# Designing a minibinder against SecB

The target is the protein-export chaperone SecB from Vibrio.

Target sequence: MWEEQALRIKDINYPKLYVELNSSYDGDSEVVSTIAIQTAKSDLDESDNTVGVKMRAQFGFNHSESPESVQSDVPFWLEAQVEVVFEVSEENKTSIQEIDEWLENNSPRIVYPYLREAVHSLAAKSGLEDLTLPLLKL

Starting binder sequence: QEEEEEEFEEAALALLGSLKNWKTFQLFLLRFERDDETGKVTVSTVILKNGETIVKNYEEEEEDDDDDAKKFFYYVFYLFLELLFR

This is the structural model for those sequences.
């Protein structure tokens, strides 16, 4: 379908990669108490016909206080952000509504593998080898 | 109990507004809790997708076995993660 070829990956960026072990944690569990995964889109940039999708994973954050607050009684804190820049072809005459619908329906499946790899890599470097985002095995 | 649900919902609302210059269209928020007195494990989730919000709680009676709690946690995580990316 020409609609599926109207958007292609131009860039993949990692604006934030953060992990910290909690040296004060005295529990036995290696499971954090809170996980957030959030997917968001940007406005179309008409200067170069690009649109972005960001996916952010946060482990051990206290989201009700502030965006940067962390929980004190967890084994670690981790945040990974991935931004994928999609380029829109002008030849296909794709409307803004069609772009938005495509992004919401398809982009999470495209971006998630990059986020999963980033989380896994961060965790592994910090000795959290038992921490893995689930594989989507059916 | 109602106060904990309100705090969890407030966290979800905070996340929706937390990415400057970005419009959130999917959110998955999971909270794992273990009751020290009963050993019950509760996993609470909020999912927003396509303008719909789904809130679910799962409880499992599990005492003194962290391996079973980890398995339950990943089971719930897998279920709702698949819904997010379907």
């Amino acid at each position: 379908m020409w609609e599926e070829q109207a958007l292609r990956i131009k860039d993949i960026n990692y604006p934030k990669l953060y992990v910290e072990l909690n040296s004060s944690y005295d529990g036995d569990s290696e499971v954090v108490s809170t996980i957030a995964i959030q997917t968001a889109k940007s406005d179309l940039d008409e200067s170069d016909n690009t649109v972005g999708v960001k996916m952010r994973a946060q482990f051990g954050f206290n989201h009700s206080e502030s965006p940067e607050s962390v929980q004190s009684d967890v084994p670690f804190w981790l945040e990974a952000q991935v931004e994928v820049v999609f380029e829109v072809s002008e030849e296909n005459k794709t409307s803004i509504q069609e772009i938005d619908e495509w992004l919401e329906n398809n982009s999470p499946r495209i971006v998630y593998p990059y986020l999963r790899e980033a989380v896994h890599s961060l965790a592994a470097k910090s000795g959290l080898e038992d921490l893995t985002l689930p594989l989507l095995k059916l | 109990q109602e106060e904990e649900e309100e705090e969890f919902e407030e966290a979800a609302l905070a996340l929706l507004g937390s990415l400057k210059n970005w419009k959130t269209f999917q959110l998955f928020l999971l909270r794992f809790e273990r009751d020290d007195e009963t050993g019950k494990v509760t996993v609470s989730t909020v999912i927003l997708k396509n303008g719909e919000t789904i809130v679910k709680n799962y409880e499992e009676e599990e005492e003194d076995d962290d391996d079973d709690a980890k398995k339950f946690f990943y089971y719930v995580f897998y279920l709702f993660l698949e819904l997010l990316f379907r």

Every structure and outcome here is computed, so comparisons rest on predictions of the interface and not on measured affinities.

## The first strand and its flanking helices

Variant 1 changes F to V at position 28 in the binder's first strand, and F to L at positions 73 and 77 in its second helix. Predicted affinity is higher than for the starting design, so this becomes the reference, the design on which further mutations are made. V28 keeps the backbone hydrogen bond to target I37, and both leucines still meet target I35. The smaller side chains give up some packing, while binder D66 now reaches target E30 and binder E82 reaches target L136 and K137. Less bulk may let the helix settle better.

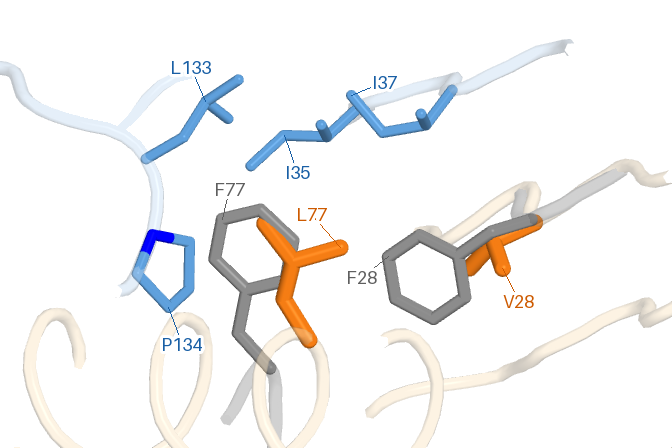
F to L at position 77 and F to V at 28, with old side chains gray, new ones orange, and target I35, I37, L133 and P134 blue. Only one of the repeated predictions is pictured each time, with dashes for its possible hydrogen bonds; some don't hold up in repeat predictions, and the text doesn't count them.

Variant 2 changes S to P at position 18, L to F at 19, F to H at 32 and L to F at 81. It comes out far behind in the prediction and is dropped. It cannot be placed reliably, so its contacts are unknown. In the reference, binder S18 and L19 both engage target R56. Proline removes the serine's hydrogen-bonding hydroxyl and may distort the first helix.

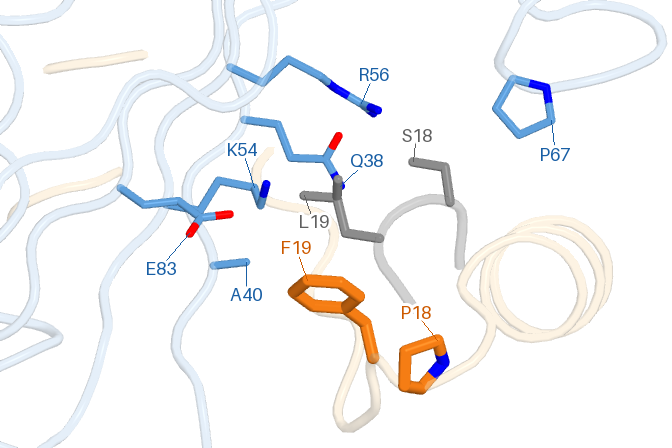
L to F at position 19 and S to P at 18, overlaid on the reference pose near target Q38, K54, R56 and P67.

Variant 3 changes A to Q at position 11, Q to K at 26, F to M at 32 and D to K at 36. It comes out ahead in the prediction, and all four mutations join the reference. On the strand, K26 and M32 preserve backbone bonds to target T39 and S33, respectively. Q11 only grazes target H63, where alanine rested, and loop position 36 still has no lasting contact. The contacts do not explain the gain, though a less negative binder may suit this acidic target.

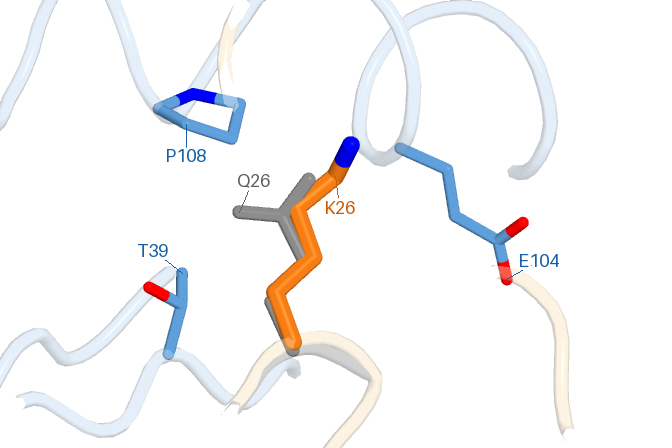
Q to K at position 26, beside target T39, E104 and P108.

Variant 4 changes W to D at position 22, L to F at 30, R to E at 31 and E to Q at 82. Predicted affinity is far lower, and the reference stays. No dependable binding arrangement emerges. The reference's loop residue W22 lies across target A40 to S42 and G52 to K54, a surface that a small, charged aspartate probably cannot cover.

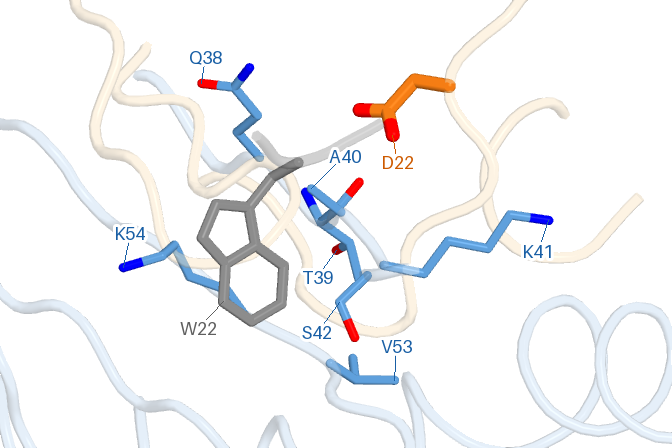
W to D at position 22, overlaid on the reference pose near target A40, K41, S42 and K54.

Variant 5 changes F to Q at position 25, L to I at 27, K to N at 70 and Y to F at 74. The prediction puts it behind, so it is set aside. Q25 retains the strand's backbone bond to target T39 but loses the ring's packing against target T39, A40, E104 and P108. I27 still meets target Q38, whereas N70 releases target V31 and D130. Either set of losses could matter.

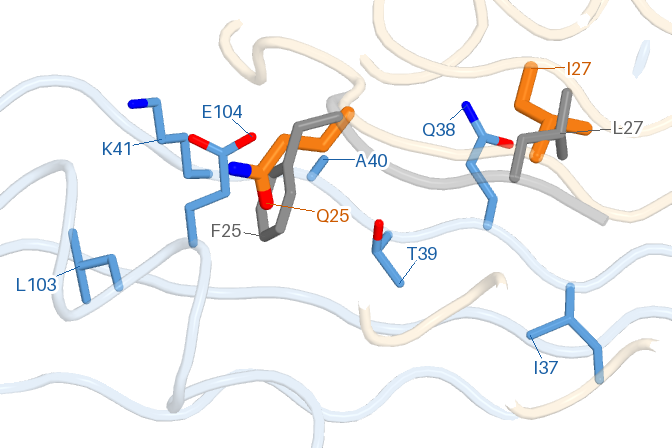
F to Q at position 25 and L to I at 27, with target Q38, T39, K41 and E104.

Variant 6 changes L to A at position 29, L to I at 30 and R to K at 31, all in the first strand. Predicted affinity is about unchanged, and the reference is kept. I30 preserves the backbone bond to target I35, A29 exchanges target A36 for F61, and K31 rests against target T34. This stretch appears to tolerate some side-chain variation.

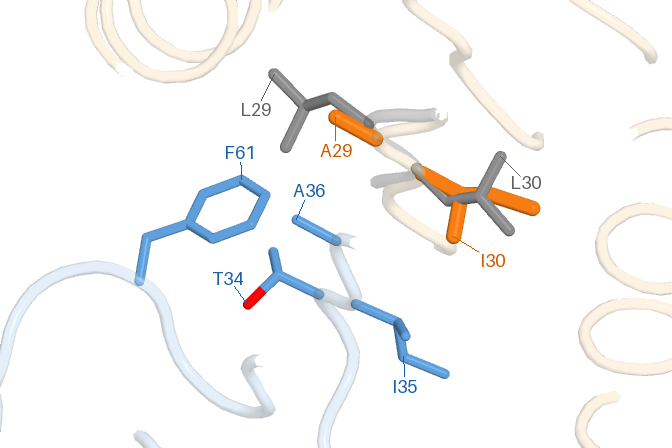
L to I at position 30 and L to A at 29, with target T34, I35, A36 and F61.

## The loop after the first helix, and the second helix

Variant 7 changes L to V at position 19, L to A at 30, D to E at 66 and Y to E at 74. It falls far behind in the prediction and is discarded. The shorter V19 touches target A40 instead of Q38, K54 and R56, while A30 keeps its backbone bond. In the second helix, E66 loses the hydrogen bond to target S29, and E74 leaves target I35 and L131. That nonpolar patch is probably a poor setting for a carboxylate.

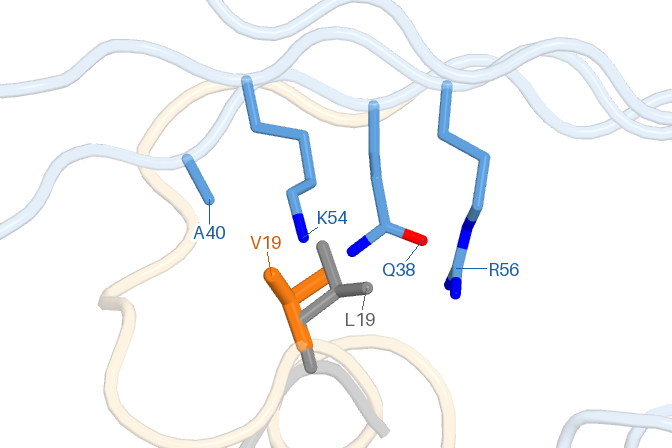
L to V at position 19, near target Q38, A40, K54 and R56.

Variant 8 changes L to K at position 16, L to F at 19, K to Y at 70 and F to Y at 85. With far lower predicted affinity, it is not kept. F19 moves from leucine's site to one around target S42, V51 and V85, and Y70 loses lysine's hydrogen bond to the target D130 backbone. Y85 retains phenylalanine's packing partners, which suggests the cost lies more with the other mutations.

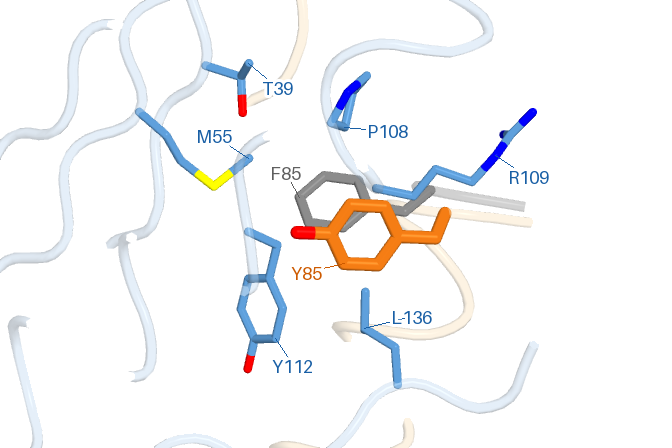
F to Y at position 85, among target M55, P108, R109, Y112 and L136.

Variant 9 changes L to W at position 19, Y to F at 74 and E to Q at 82. Predicted affinity is lower, so the reference stands. W19 keeps leucine's partners and adds target A40, M55 and Q81, while F74 adds target F59. Q82 holds glutamate's contacts. These contacts offer no clear explanation, although losing a negative charge beside target K137 might contribute.

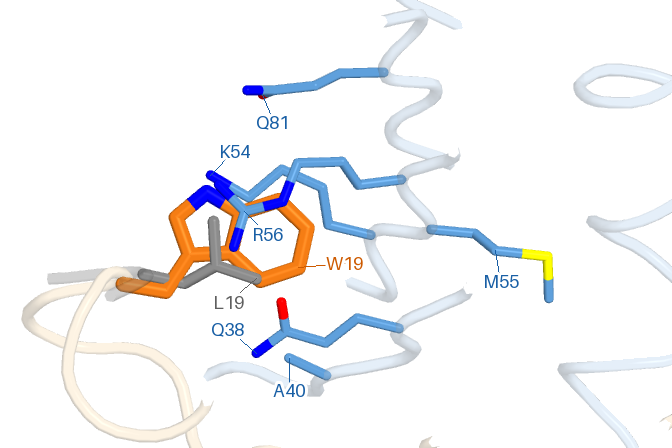
L to W at position 19, with target Q38, K54, M55, R56 and Q81.

Variant 10 changes Q to H at position 11, L to N at 15, L to I at 81 and E to D at 82. The prediction places it far behind, and it is dropped. In the first helix, N15 loses target Q38 and H63, and S18 no longer bonds to target R56. In the second, I81 and D82 both lose target L136, and the shorter acid misses the target K137 backbone. Both helices seem less well seated.

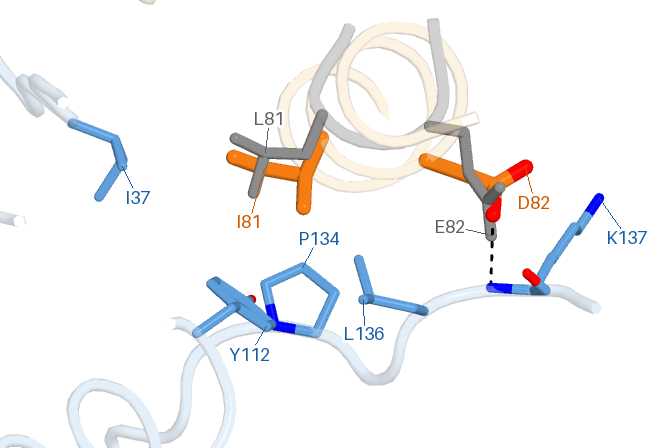
L to I at position 81 and E to D at 82, near target I37, Y112, L136 and K137.

Variant 11 changes Q to R at position 11, N to H at 21, L to Y at 27 and L to E at 81. Its predicted affinity is much lower, and nothing carries forward. Binder L81 sits among target I37, Y112 and L136, but E81 finds no stable partner, plausibly because burying a charge there is costly. Y27 adds target A36, yet the binder shifts and its first helix loses bonds to target Q38 and R56.

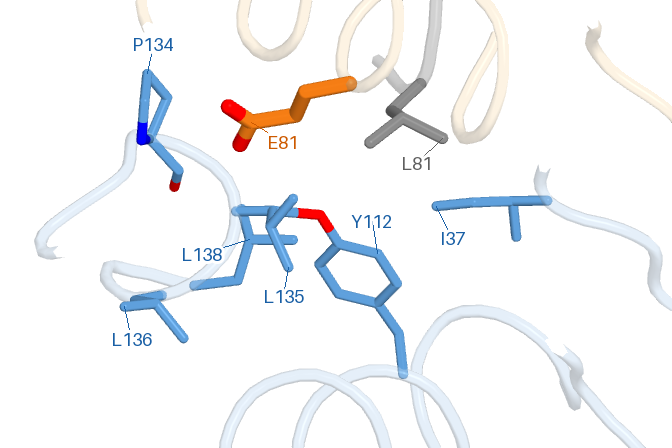
L to E at position 81, with target I37, Y112, P134 and L136.

## The start of the strand and the face of the second helix

Variant 12 changes T to G at position 24, K to M at 26 and D to K at 66. It comes out behind in the prediction and is not adopted. Glycine lacks the side chain that hydrogen-bonds to target Q38 and may loosen the strand. M26 keeps its backbone pairing but leaves target P108, while K66 bonds to the backbone of target G27 in place of S29.

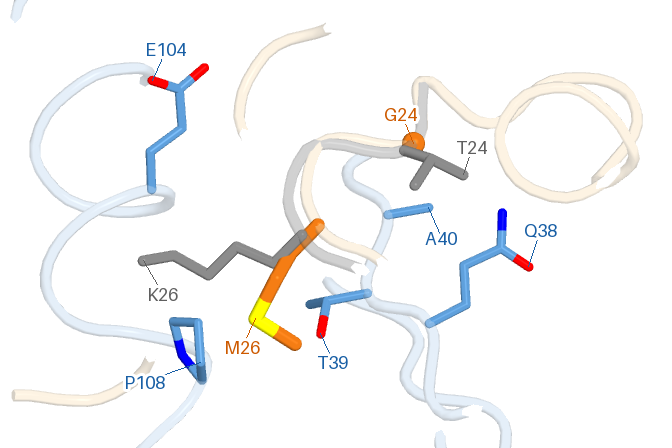
K to M at position 26 and T to G at 24, beside target Q38, T39 and P108.

Variant 13 changes T to D at position 24, K to N at 26, K to R at 70 and Y to F at 74. Predicted affinity is far lower, leaving the reference in place. Salt bridges form from binder D24 to target K41 and binder K23 to target D43. However, position 24 loses target Q38, and binder F25 loses its backbone bond to target T39. With R70 and F74 retaining most helix contacts, disturbed strand pairing is the likelier cause.

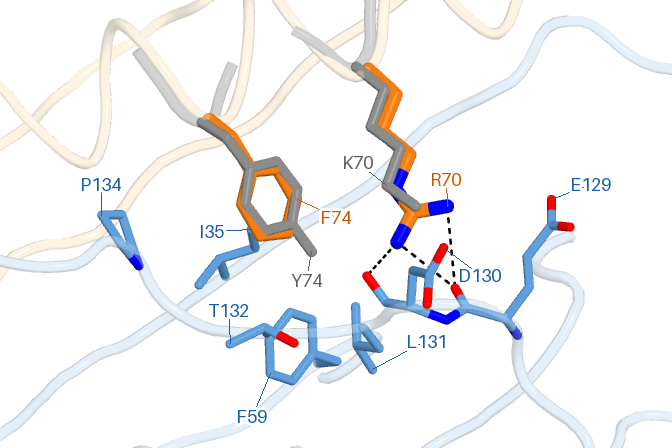
Y to F at position 74 and K to R at 70, near target I35, D130 and L131.

Variant 14 changes S to A at position 18, L to V at 77, E to D at 82 and F to L at 85. It ends far behind in the prediction and is discarded. A18 cannot make serine's bond to target R56. Along the second helix, V77 loses target I35, D82 loses target L136 and K137, and L85 loses target M55 and R109. Every side chain shrinks, and together they probably reach too little of the target.

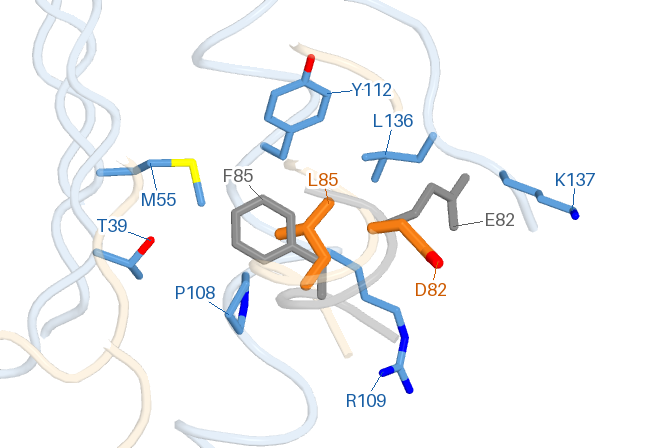
F to L at position 85 and E to D at 82, with target M55, Y112, L136 and K137.

Variant 15 changes L to F at position 77, Y to K at 78 and R to H at 86. Predicted affinity is much lower, so the reference remains. The restored F77 regains target I37 and L133, but binder Y74 loses target I35, perhaps through crowding. K78 keeps target P134 and loses L136, while the terminal position 86 has little contact to give up. No mutation can be singled out.

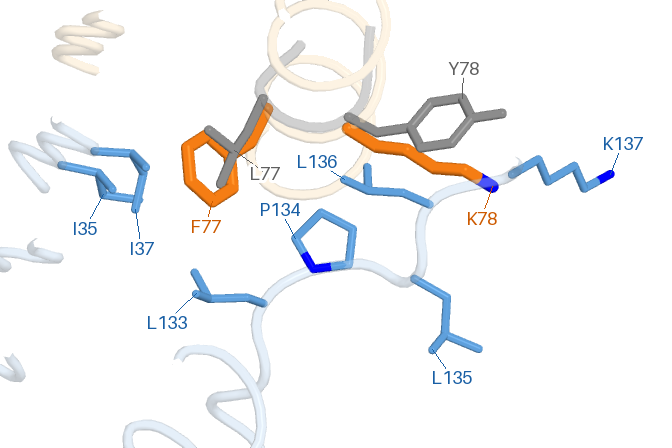
L to F at position 77 and Y to K at 78, near target I35, I37, P134 and L136.

## The junction of loop and strand

Variant 16 changes L to R at position 16, F to P at 25 and K to S at 70. The prediction leaves it far behind, and it is dropped. Proline has neither an amide hydrogen nor an aromatic ring, which likely explains why P25 loses both the backbone bond to target T39 and phenylalanine's packing. Binder T24 also releases target Q38, and S70 loses target V31 and D130. Position 16 stays peripheral.

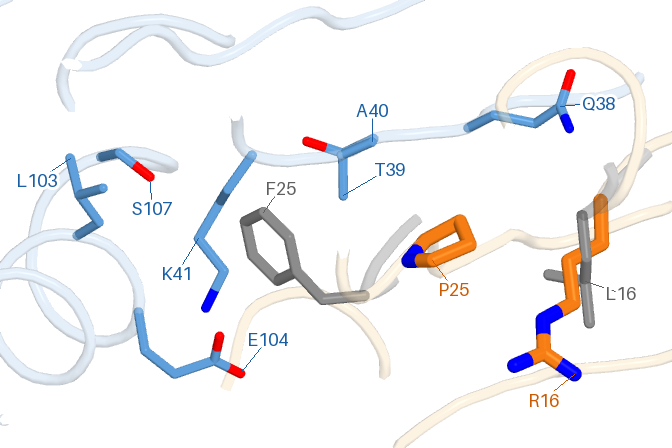
F to P at position 25 and L to R at 16, with target Q38, T39, A40 and K41.

Variant 17 changes W to F at position 22, L to G at 29 and Y to W at 78. Predicted affinity is lower, and the mutations are not kept. F22 meets the same target residues as tryptophan, suggesting that a smaller ring can occupy this site. The cost may instead come from G29 drawing away from target A36, W78 losing target L136, or the first helix losing its bonds to target Q38 and R56.

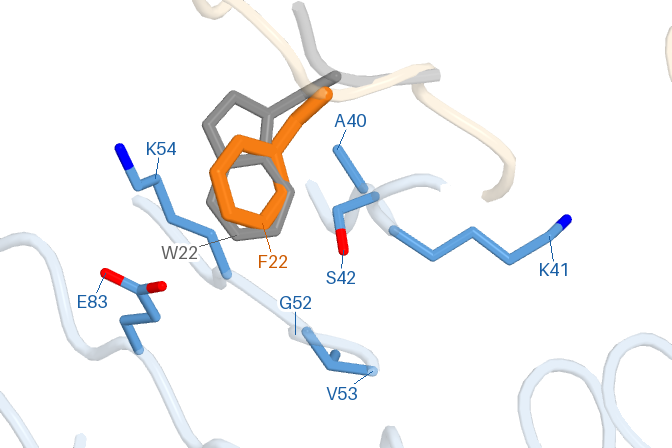
W to F at position 22, among target A40 to S42, G52 to K54 and E83.

Variant 18 changes N to A at position 21, W to H at 22, F to I at 25 and V to W at 28. It comes out far behind in the prediction and is set aside. Its placement is too uncertain for contacts to be read. Shrinking binder W22 and F25 may remove important packing, and tryptophan at 28 may crowd the strand pairing at target I37.

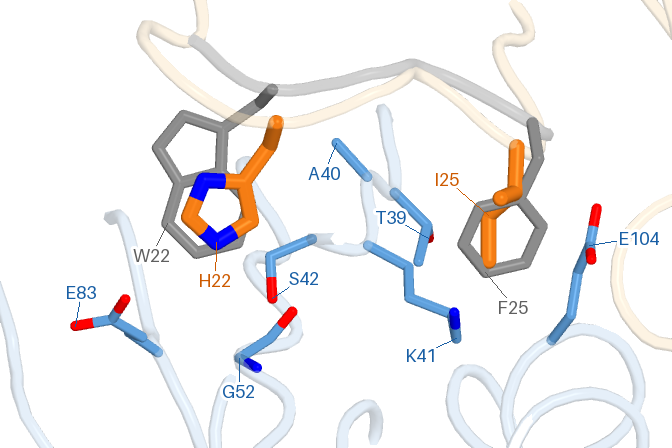
W to H at position 22 and F to I at 25, overlaid on the reference pose near target T39 to S42 and E104.

Variant 19 changes Q to I at position 11, W to S at 22, D to H at 66 and L to I at 81. Predicted affinity is far lower, and the reference holds. S22 only brushes the surface that tryptophan covers, H66 loses target S29, and I81 trades target L136 for P134. I11 gains contact with target H63, apparently too little to compensate.

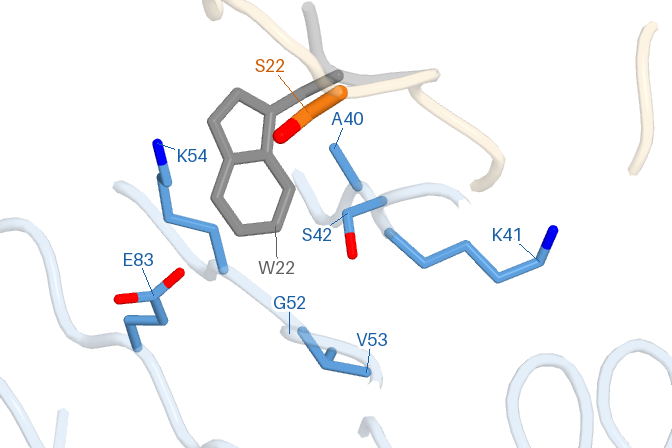
W to S at position 22, with target A40 to S42, G52 to K54 and E83.

## The whole interface

The best design is variant 3, whose predicted affinity is far higher than the starting design's and whose interface is modelled with confidence. It carries V28, L73 and L77 from variant 1, together with Q11, K26, M32 and K36.

Final binder sequence: QEEEEEEFEEQALALLGSLKNWKTFKLVLLRMERDKETGKVTVSTVILKNGETIVKNYEEEEEDDDDDAKKFLYYVLYLFLELLFR

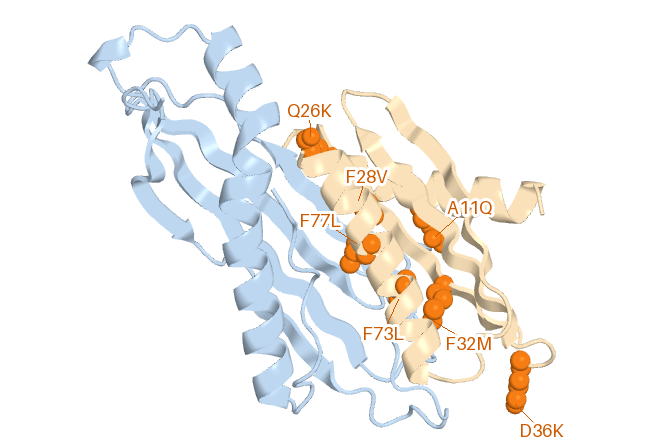
The final complex, with the target pale blue, the binder pale orange and side chains that differ from the start as orange spheres.

Because mutations always come in groups, preferences at single positions are inferences. The predictions favor a binder strand, positions 23 to 32, whose backbone pairs with target S33 to K41. Around its start they favor a large aromatic ring at 22, threonine at 24 to bond with target Q38, and phenylalanine at 25 to reach target P108. Just upstream, binder L15, S18 and L19 hold the surface around target Q38 and R56.

On the second helix, they favor medium-sized leucines at 73 and 77 against target I35, alongside valine at strand position 28. Binder Y74, Y78, L81 and F85 cover the largely nonpolar surface that includes target Y112, L131, P134 and L136. At its edges, binder D66, K70 and E82 supply hydrogen bonds to target S29, D130 and K137, respectively.

The predictions disfavor designs with proline at 18 or 25, small polar residues at 22, acids at 74 or 81, or a shortened acid at 82. Extra packing or new salt bridges do not by themselves raise predicted affinity, especially when strand pairing or first-helix contacts are lost.